Client: My target is the FAD assembly factor SdhE: MDIDNKPRIHWACRRGMRELDISIMPFFEHDYDTLSDDDKRNFIRLLQCDDPDLFNWLMNHGEPTDQGLKHMVSLIQTRNKNRGPVAM

My starting antibody Fv is: VH: EVQLVESGGGLVQPGGSLRLSCVASGFSISWNDMNWVRQAPGKGLEWLSYINFRGTIKYYADSVKGRFTISRDNAKNSMYLQMNSLRAEDTAVYYCVRREPGTLDEDVLTESFSWGQGTLVTVSS VL: DIVMTQSPLSLPVTPGEPASISCRSSQSLLYSGLSYLDWYLQKPGQSPQLLIYLASYPASGVPDRFSGSGSGTDFTLKISRVEAEDVGVYYCMQDLTSITFGQGTRLEIK

The two are predicted to dock like this:
């Protein structure tokens, strides 16, 4: 997956539930361009996961076994917490 | 195969009440935000209401606020629209609408929403 | 609320000729390089079906005579050659915030 194809990556940030959109879309808008290439690849892999997994992980109901995905969930939570609720 | 089937439409007098149901099959609605949309005869599409996947957040169009109530029962894979104080202008086909997630697969074009076939509500004396 | 305005509202077309439908939003639908604008077709007696998403991407199974263009606030749906099966009402819809629809454009064969 091309880490520079932001339109397609942004489409994948749109989920089936708005609670995921408000976590994932602000992170993409504000933080994606600051990520290392490896973190960008891990973000893209995270977007390939299903909404139940993404929701549970972002709400701290379990965690990914993959270390890159685990790091990315933690990073999303940290960056969203530091930015606050109005990033859409 | 994903399907959304609305039911509960019919003829009702002004001031009456009616409850619509939307039953999903081929997927669990437990992880989807859901919407109701209607279309009056010869008129355009009008969004009516939204409910998040857990049923804890609900929004309504001004035209129905205070009269209609959206709800869901994830154990029955169903969504509902309780319609009270019905008026002639509420005559329409009512659609259940599911928001589809986007995809990274450039070879597959994903729909933005899935629609049911609709159920007709007629409010008339 | 974002207001979606379509033009024309009625579009009689001779079969085989092109058709064009405009949609304007009251606010930019642009977010991170994508315009959150969909086009739907509602054929007589049927539910609406998605034609175009994100302004320009054809949905699965949509004939290549349908194309979408535009960005931000001004969008166009084009049909390069209208066929009898294209009769119906065309809607633009924004999906940036809540969903809202244009008034619809009724395409008819004259």
């Amino acid at each position: 997956m091309d880490i520079d194809n932001k339109p397609r990556i942004h489409w994948a940030c749109r989920r089936g539930m708005r609670e995921l959109d408000i976590s994932i879309m602000p992170f993409f808008e504000h933080d994606y361009d600051t990520l290392s290439d490896d973190d960008k690849r891990n973000f893209i892999r995270l977007l390939q996961c299903d909404d139940p997994d993404l929701f549970n992980w972002l709400m701290n109901h379990g965690e990914p076994t993959d270390q890159g995905l685990k790091h990315m969930v933690s990073l999303i939570q940290t960056r969203n917490k530091n930015r606050g609720p109005v990033a859409m | 195969e994903v399907q959304l089937v609305e039911s509960g439409g019919g003829l009702v007098q002004p001031g009456g009440s009616l409850r619509l149901s939307c039953v999903a099959s081929g997927f669990s609605i437990s992880w989807n935000d859901m919407n109701w949309v209607r279309q009056a005869p010869g008129k355009g599409l009008e969004w009516l209401s939204y409910i998040n996947f857990r049923g804890t957040i609900k929004y309504y169009a001004d035209s129905v606020k205070g009269r209609f109530t959206i709800s869901r029962d994830n154990a029955k894979n169903s969504m509902y629209l309780q319609m009270n104080s019905l008026r002639a202008e509420d005559t329409a086909v009512y659609y259940c609408v599911r928001r589809e997630p986007g995809t990274l697969d450039e070879d597959v074009l994903t729909e933005s929403f899935s629609w049911g076939q609709g159920t007709l509500v007629t409010v008339s004396s | 609320d974002i207001v979606m305005t379509q033009s024309p509202l009625s579009l009689p077309v001779t079969p085989g000729e092109p058709a064009s439908i405009s949609c304007r939003s009251s606010q930019s639908l642009l977010y991170s390089g994508l315009s959150y604008l969909d086009w739907y077709l509602q054929k007589p007696g049927q539910s609406p079906q998605l034609l175009i998403y994100l302004a320009s991407y054809p949905a699965s199974g949509v004939p290549d005579r349908f194309s979408g263009s535009g960005s931000g606030t001004d969008f166009t749906l084009k049909i390069s050659r209208v066929e009898a099966e294209d009769v119906g009402v065309y809607y633009c819809m924004q999906d940036l915030t809540s969903i809202t629809f244009g008034q619809g454009t009724r395409l008819e064969i004259k």

How does it sit on the target?

Consultant: The structures and binding effects here are all computed predictions, plausible but unmeasured. Numbering is sequential along each chain; binder residues carry VH or VL, and the rest are the target's.

CDR-H1 and CDR-H2 cover Met17, Glu19 and Phe55. CDR-H3 follows Arg14 to Gly16 and sets VH Leu104 among Ile9, Ala12 and Ile44. VL meets His10, Trp11, Arg14, Met25 and Glu29. This design is our first reference, and any improvement replaces it.

Client: The first round is VL S98E, at a CDR-L3 serine that grazes Arg18. What happens?

Consultant: Computed binding is about unchanged. Glutamate also only grazes Arg18, forming no salt bridge despite the complementary charge.

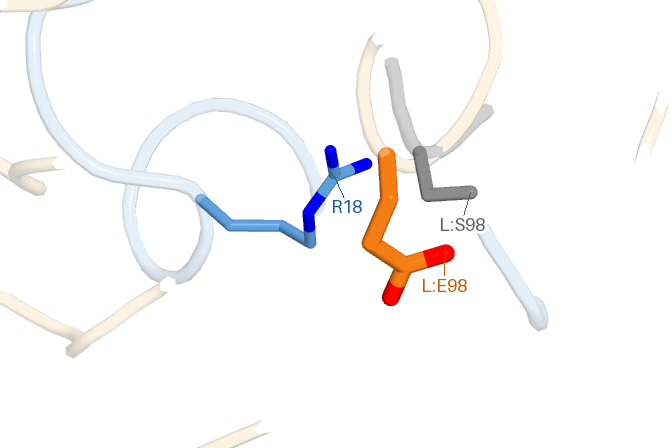
VL S98E beside target Arg18, with the old side chain gray, the new one orange and target residues blue. Here and below, any dashes link polar atoms that lie close in one sampled model; a bond that most other predictions lack is treated as absent in the text.

Client: And VH T56E? That CDR-H2 threonine has no lasting target contact.

Consultant: It is predicted to be tolerated, without gain. Glutamate finds no partner either, which probably explains the indifference.

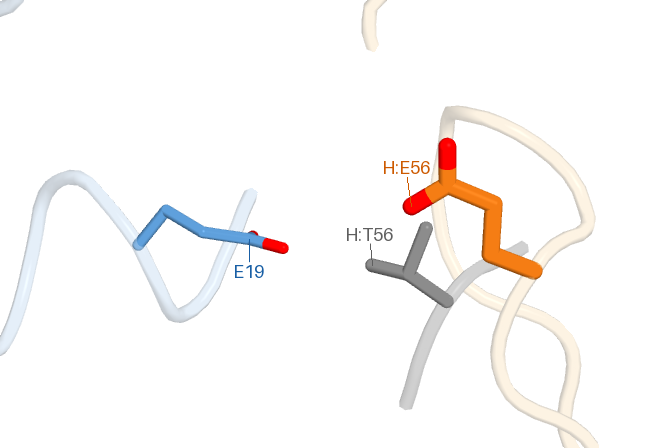
VH T56E with target Glu19.

Client: In CDR-H2, VH Phe53 rests against Met17, Glu19 and Phe55. What about F53W?

Consultant: Computed binding holds level. Tryptophan keeps those neighbours and hydrogen-bonds to Glu19, while VH Tyr50 leaves Arg18. The patch seems to accept either aromatic ring, and phenylalanine stays.

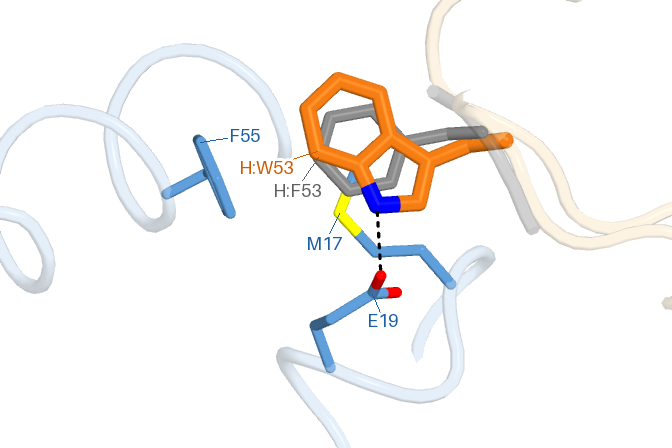
VH F53W with target Met17, Glu19 and Phe55.

Client: Nearby, VH I57V shortens an isoleucine that brushes Glu19.

Consultant: The prediction hardly moves. Valine makes no stable contact, so that light touch probably contributes little.

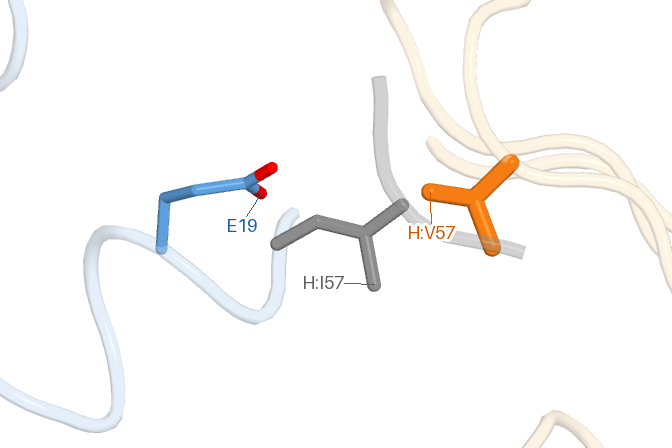
VH I57V with target Glu19.

Client: VL Asp95, in CDR-L3, forms a salt bridge with Arg14. How does D95W fare?

Consultant: It is predicted to be severely damaging. The variant cannot be placed reliably on the target, so its contacts are unknown. Lost charge, added bulk or both could be responsible.

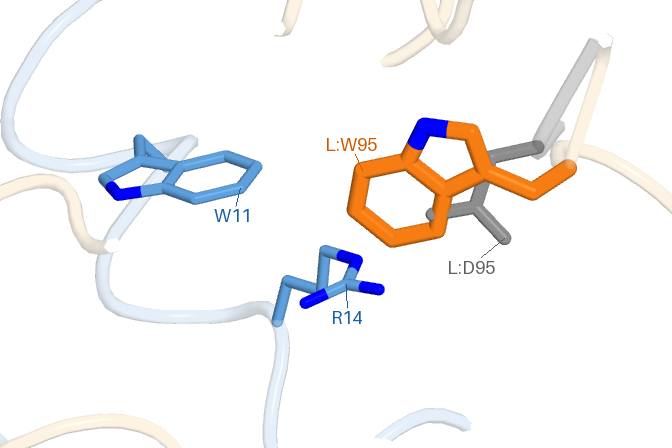
VL D95W laid onto the earlier design's pose, with target Trp11 and Arg14.

Client: VH S112R changes a CDR-H3 serine whose backbone hydrogen-bonds to Arg14.

Consultant: Computed binding goes up, and this becomes the reference. Arginine lies against Trp11, the backbones of VH Thr103 and VH Asp105 bond to Arg8, and VL Tyr36 meets Arg14. VH Arg99 and VH Glu100 give up contacts with Arg14, as does VH Tyr50 with Arg18. A long cationic side chain suits an aromatic face, which, with the loop's adjustment, may outweigh those losses.

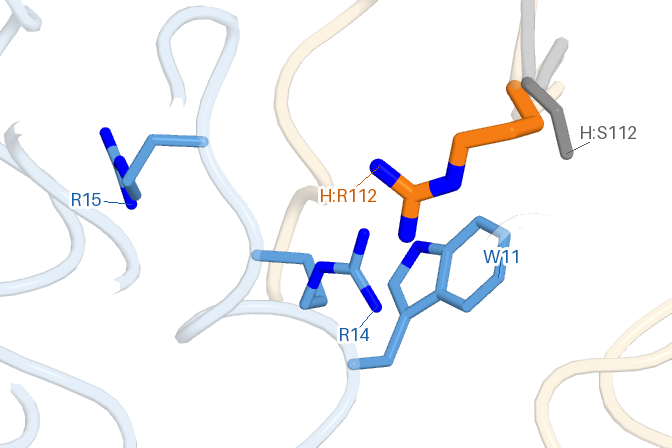
VH S112R with target Trp11, Arg14 and Arg15.

Client: What does VH F53R do, replacing the ring against Met17, Glu19 and Phe55?

Consultant: It lowers computed binding. Arginine still reaches Met17 and Phe55 but loses Glu19 despite their opposite charges, and VH Pro101 leaves Gly16. This largely nonpolar patch probably prefers a ring to a charged group.

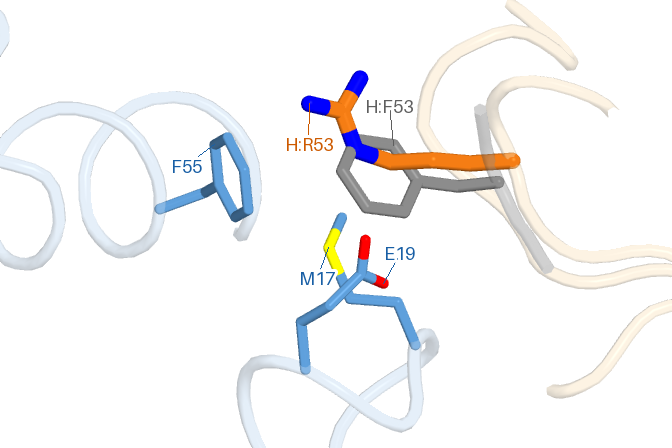
VH F53R with target Met17, Glu19 and Phe55.

Client: VH Arg99 in CDR-H3 pairs with Asp21 and bonds to the Arg15 backbone, but sits near the positive Arg14. What about R99Y?

Consultant: Computed binding goes down. Tyrosine merely skims Gly16, and backbone bonds from VH Asp105 to Arg8 and VL Asp95 to Arg14 disappear. The arginine's salt bridge and hydrogen bond apparently outweigh any repulsion.

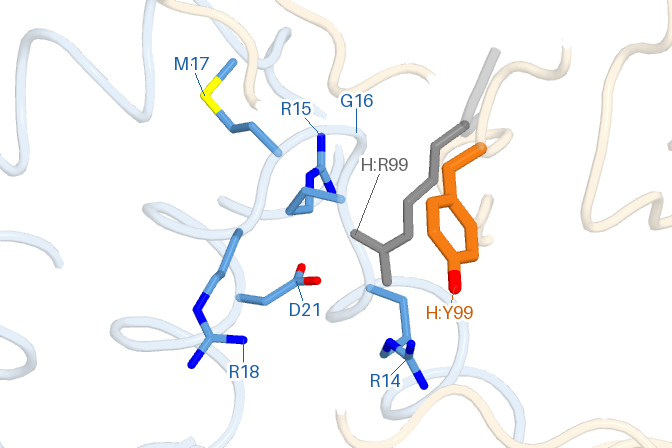
VH R99Y with target Arg14, Arg15, Gly16 and Asp21.

Client: In the same loop, VH D105E lengthens an aspartate whose backbone bonds to Arg8.

Consultant: That is predicted to be damaging. Glutamate scarcely reaches Arg8, and VH Thr103 loses its bond there too, although VH Arg54 gains contact with Phe55. Since the charge is unchanged, aspartate may matter for the loop's shape.

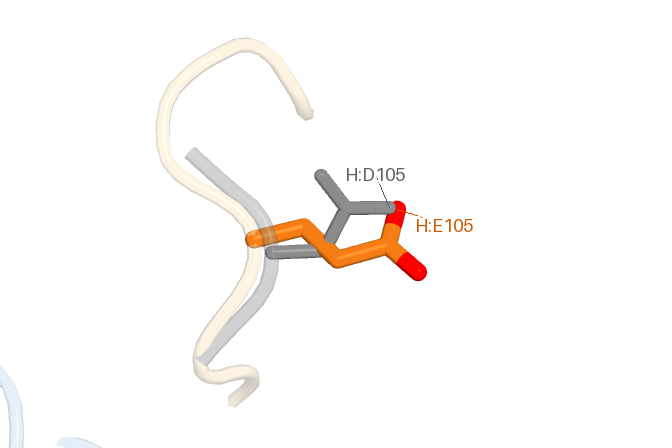
VH D105E, with no target residue close enough to be drawn.

Client: And VL T97L, where the CDR-L3 backbone bonds to Arg18?

Consultant: It is tolerated in the prediction, but not carried forward. Leucine trades that bond for contact with Met88; VH Arg54 meets Phe55, while VH Asp105 loses its Arg8 bond. The gains and losses may cancel.

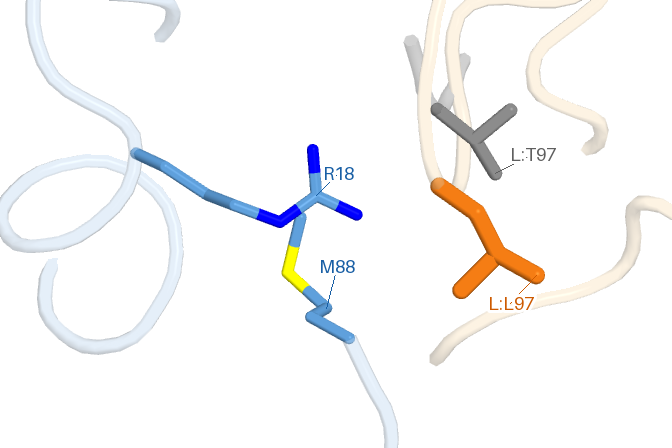
VL T97L with target Arg18 and Met88.

Client: VL Tyr31 in CDR-L1 touches Met25, Glu29 and Met88, and hydrogen-bonds to Glu29. How does Y31R compare?

Consultant: It is predicted to be advantageous and joins VH S112R in the reference. Here arginine rests only against Met88, so the contacts don't explain the gain. Attraction toward Glu29 is one possibility.

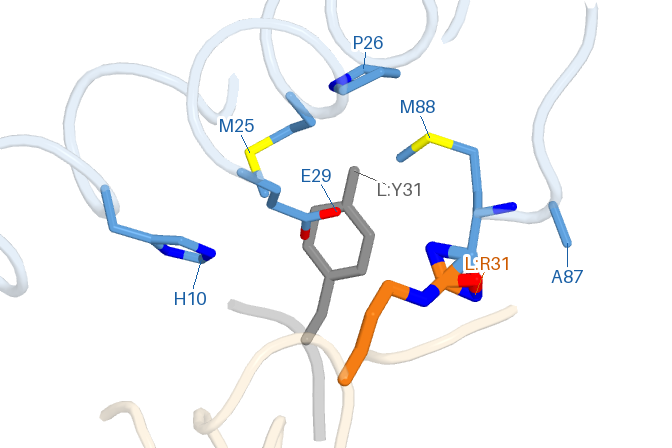
VL Y31R with target residues including Met25, Glu29 and Met88.

Client: VH T103E replaces a CDR-H3 threonine with a backbone bond to Arg8.

Consultant: Computed binding goes up, so the reference takes this substitution too. The bond persists, VH Leu104 exchanges packing against Arg8 for a backbone bond to it, and VH Glu106 gains contact there. Extra negative charge may help settle the loop around Arg8, though the new glutamate shows no salt bridge.

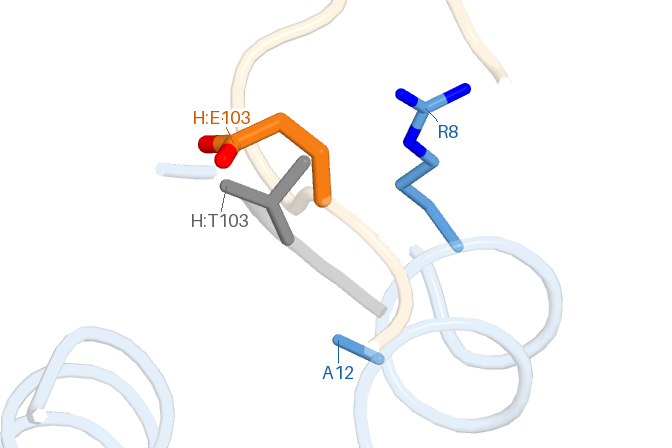
VH T103E with target Arg8 and Ala12.

Client: VH Trp31 in CDR-H1 covers Met17, Pro52 and Phe55. What happens with W31Y?

Consultant: Computed binding stays about the same, and tryptophan remains. Tyrosine covers the same residues, suggesting the smaller ring suffices. Elsewhere, VH Leu104 packs against Arg8 again, and VL Ser32 bonds to Glu29 as VL Arg31 loses the packing it has there in the current reference.

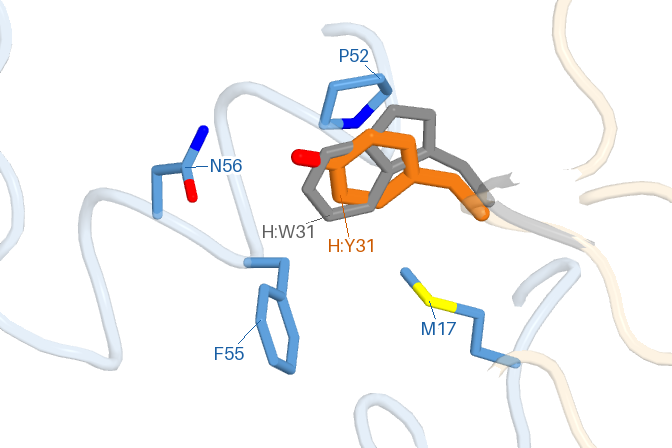
VH W31Y with target Met17, Pro52, Phe55 and Asn56.

Client: And VH F53L, at the phenylalanine contacting Met17, Glu19 and Phe55?

Consultant: Computed binding goes down. Leucine keeps Met17 and Glu19 but misses Phe55. With tryptophan tolerated and arginine damaging, the position seems to need a broad aromatic surface, beyond being hydrophobic.

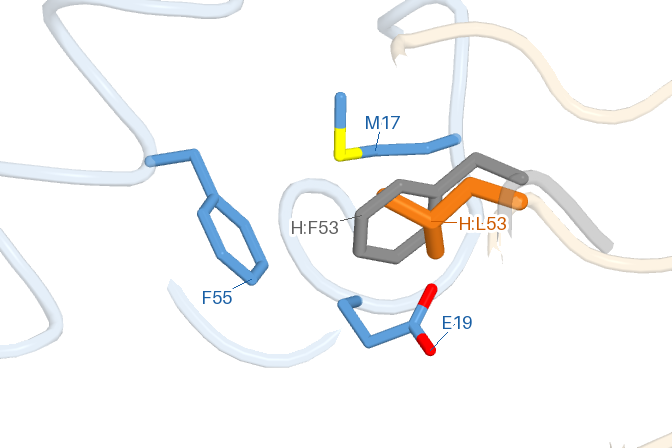
VH F53L with target Met17, Glu19 and Phe55.

Client: VL Asp95 now holds Arg14 through packing, a backbone bond and the salt bridge. What about D95S?

Consultant: Computed binding drops sharply. Serine hardly contacts Arg14, and VL Tyr36 loses it too; VH Leu104 leaves Ile9, and VH Thr110 loses a bond to Arg8. Since small and bulky replacements both cost so much, the missing carboxylate is the likely cause.

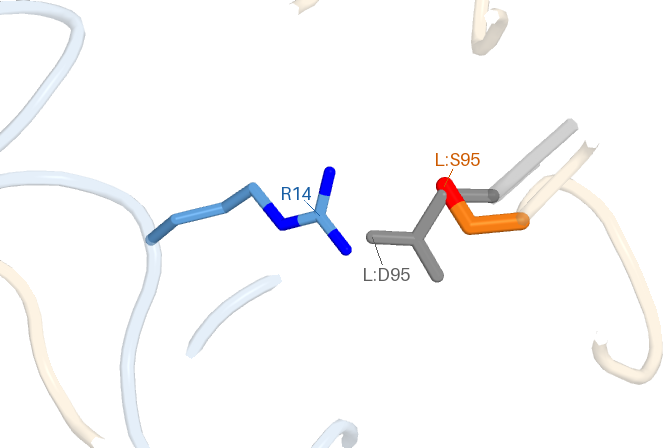
VL D95S with target Arg14, the old binder laid onto the new pose.

Client: VH D105P puts proline where the aspartate's backbone bonds to Arg8. How does that round go?

Consultant: The substitution is predicted to be damaging. That bond survives, but VH Glu106 and VH Thr110 lose contacts with Arg8, and VH Leu104 loses Ile9. New contacts from VL Tyr36 to Glu29 and VL Tyr53 to Pro7 apparently don't compensate. As with glutamate, neighbours suffer, suggesting aspartate organises the loop.

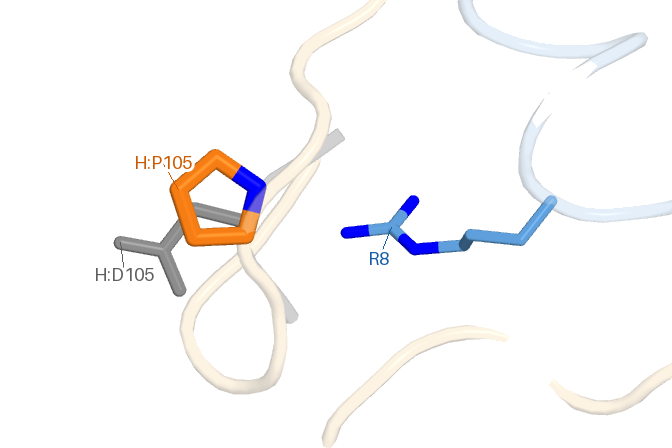
VH D105P with target Arg8.

Client: VH Pro101 in CDR-H3 lies against Arg15 and Asp51. What does P101D do?

Consultant: Computed binding goes down. Aspartate bonds to the Gly16 backbone but sits close to the negative Asp51. VH Arg54 pairs with Glu19 and VH Arg99 meets Gly16, while VH Thr110 loses its Arg8 bond and VL Arg31 its packing against Glu29. Repulsion and the loss of proline's rigidity may both contribute.

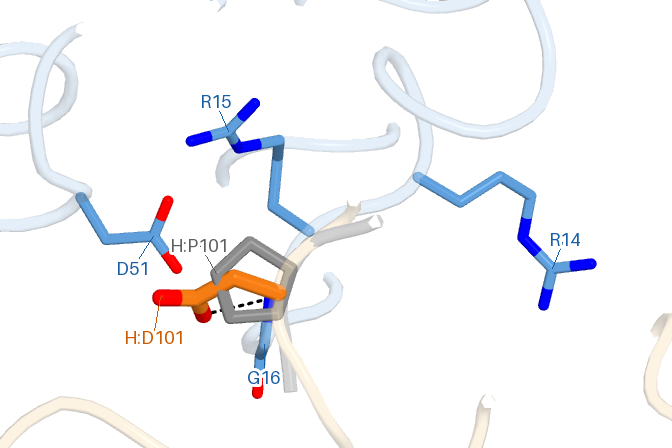
VH P101D with target Arg14, Arg15, Gly16 and Asp51.

Client: Which design comes out best overall?

Consultant: The one combining VH S112R, VL Y31R and VH T103E: VH: EVQLVESGGGLVQPGGSLRLSCVASGFSISWNDMNWVRQAPGKGLEWLSYINFRGTIKYYADSVKGRFTISRDNAKNSMYLQMNSLRAEDTAVYYCVRREPGELDEDVLTERFSWGQGTLVTVSS VL: DIVMTQSPLSLPVTPGEPASISCRSSQSLLRSGLSYLDWYLQKPGQSPQLLIYLASYPASGVPDRFSGSGSGTDFTLKISRVEAEDVGVYYCMQDLTSITFGQGTRLEIK

Its computed binding is far above the start's, with a confidently predicted interface. In this model, VH Arg112 lies against Trp11 and Arg14 and bonds to both backbones, while VL Arg31 forms a salt bridge with Glu29.

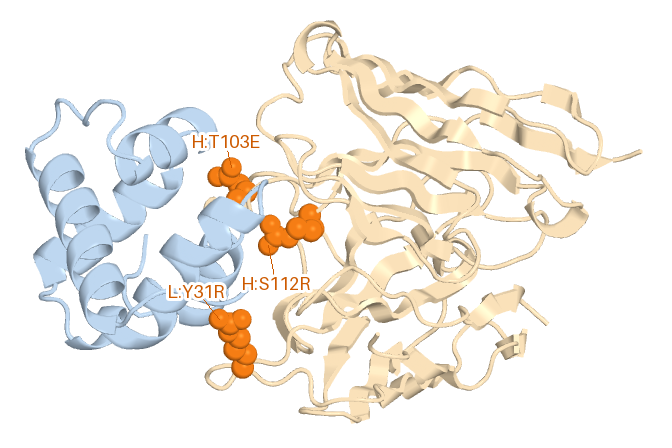
The final complex, with the target pale blue, the binder pale orange, and VH S112R, VH T103E and VL Y31R as orange spheres.

Client: So what does this target want from a binder?

Consultant: The predictions favor well-placed charge pairs: above all VL Asp95 against Arg14, and also VH Arg99 against Asp21. They favor arginine at VH 112 beside Trp11, arginine at VL 31 near Glu29, and glutamate at VH 103 in the loop around Arg8. The Met17 and Phe55 patch suits aromatic rings at VH 31 and VH 53. VH Leu104 occupies a largely nonpolar site, though no substitution tests it.

They argue against removing those charge pairs, putting leucine or arginine at VH 53, placing an acid at VH 101 beside Asp51, or replacing VH Asp105, even with glutamate. The substitutions at VH 56, VH 57, VL 97 and VL 98 make little predicted difference.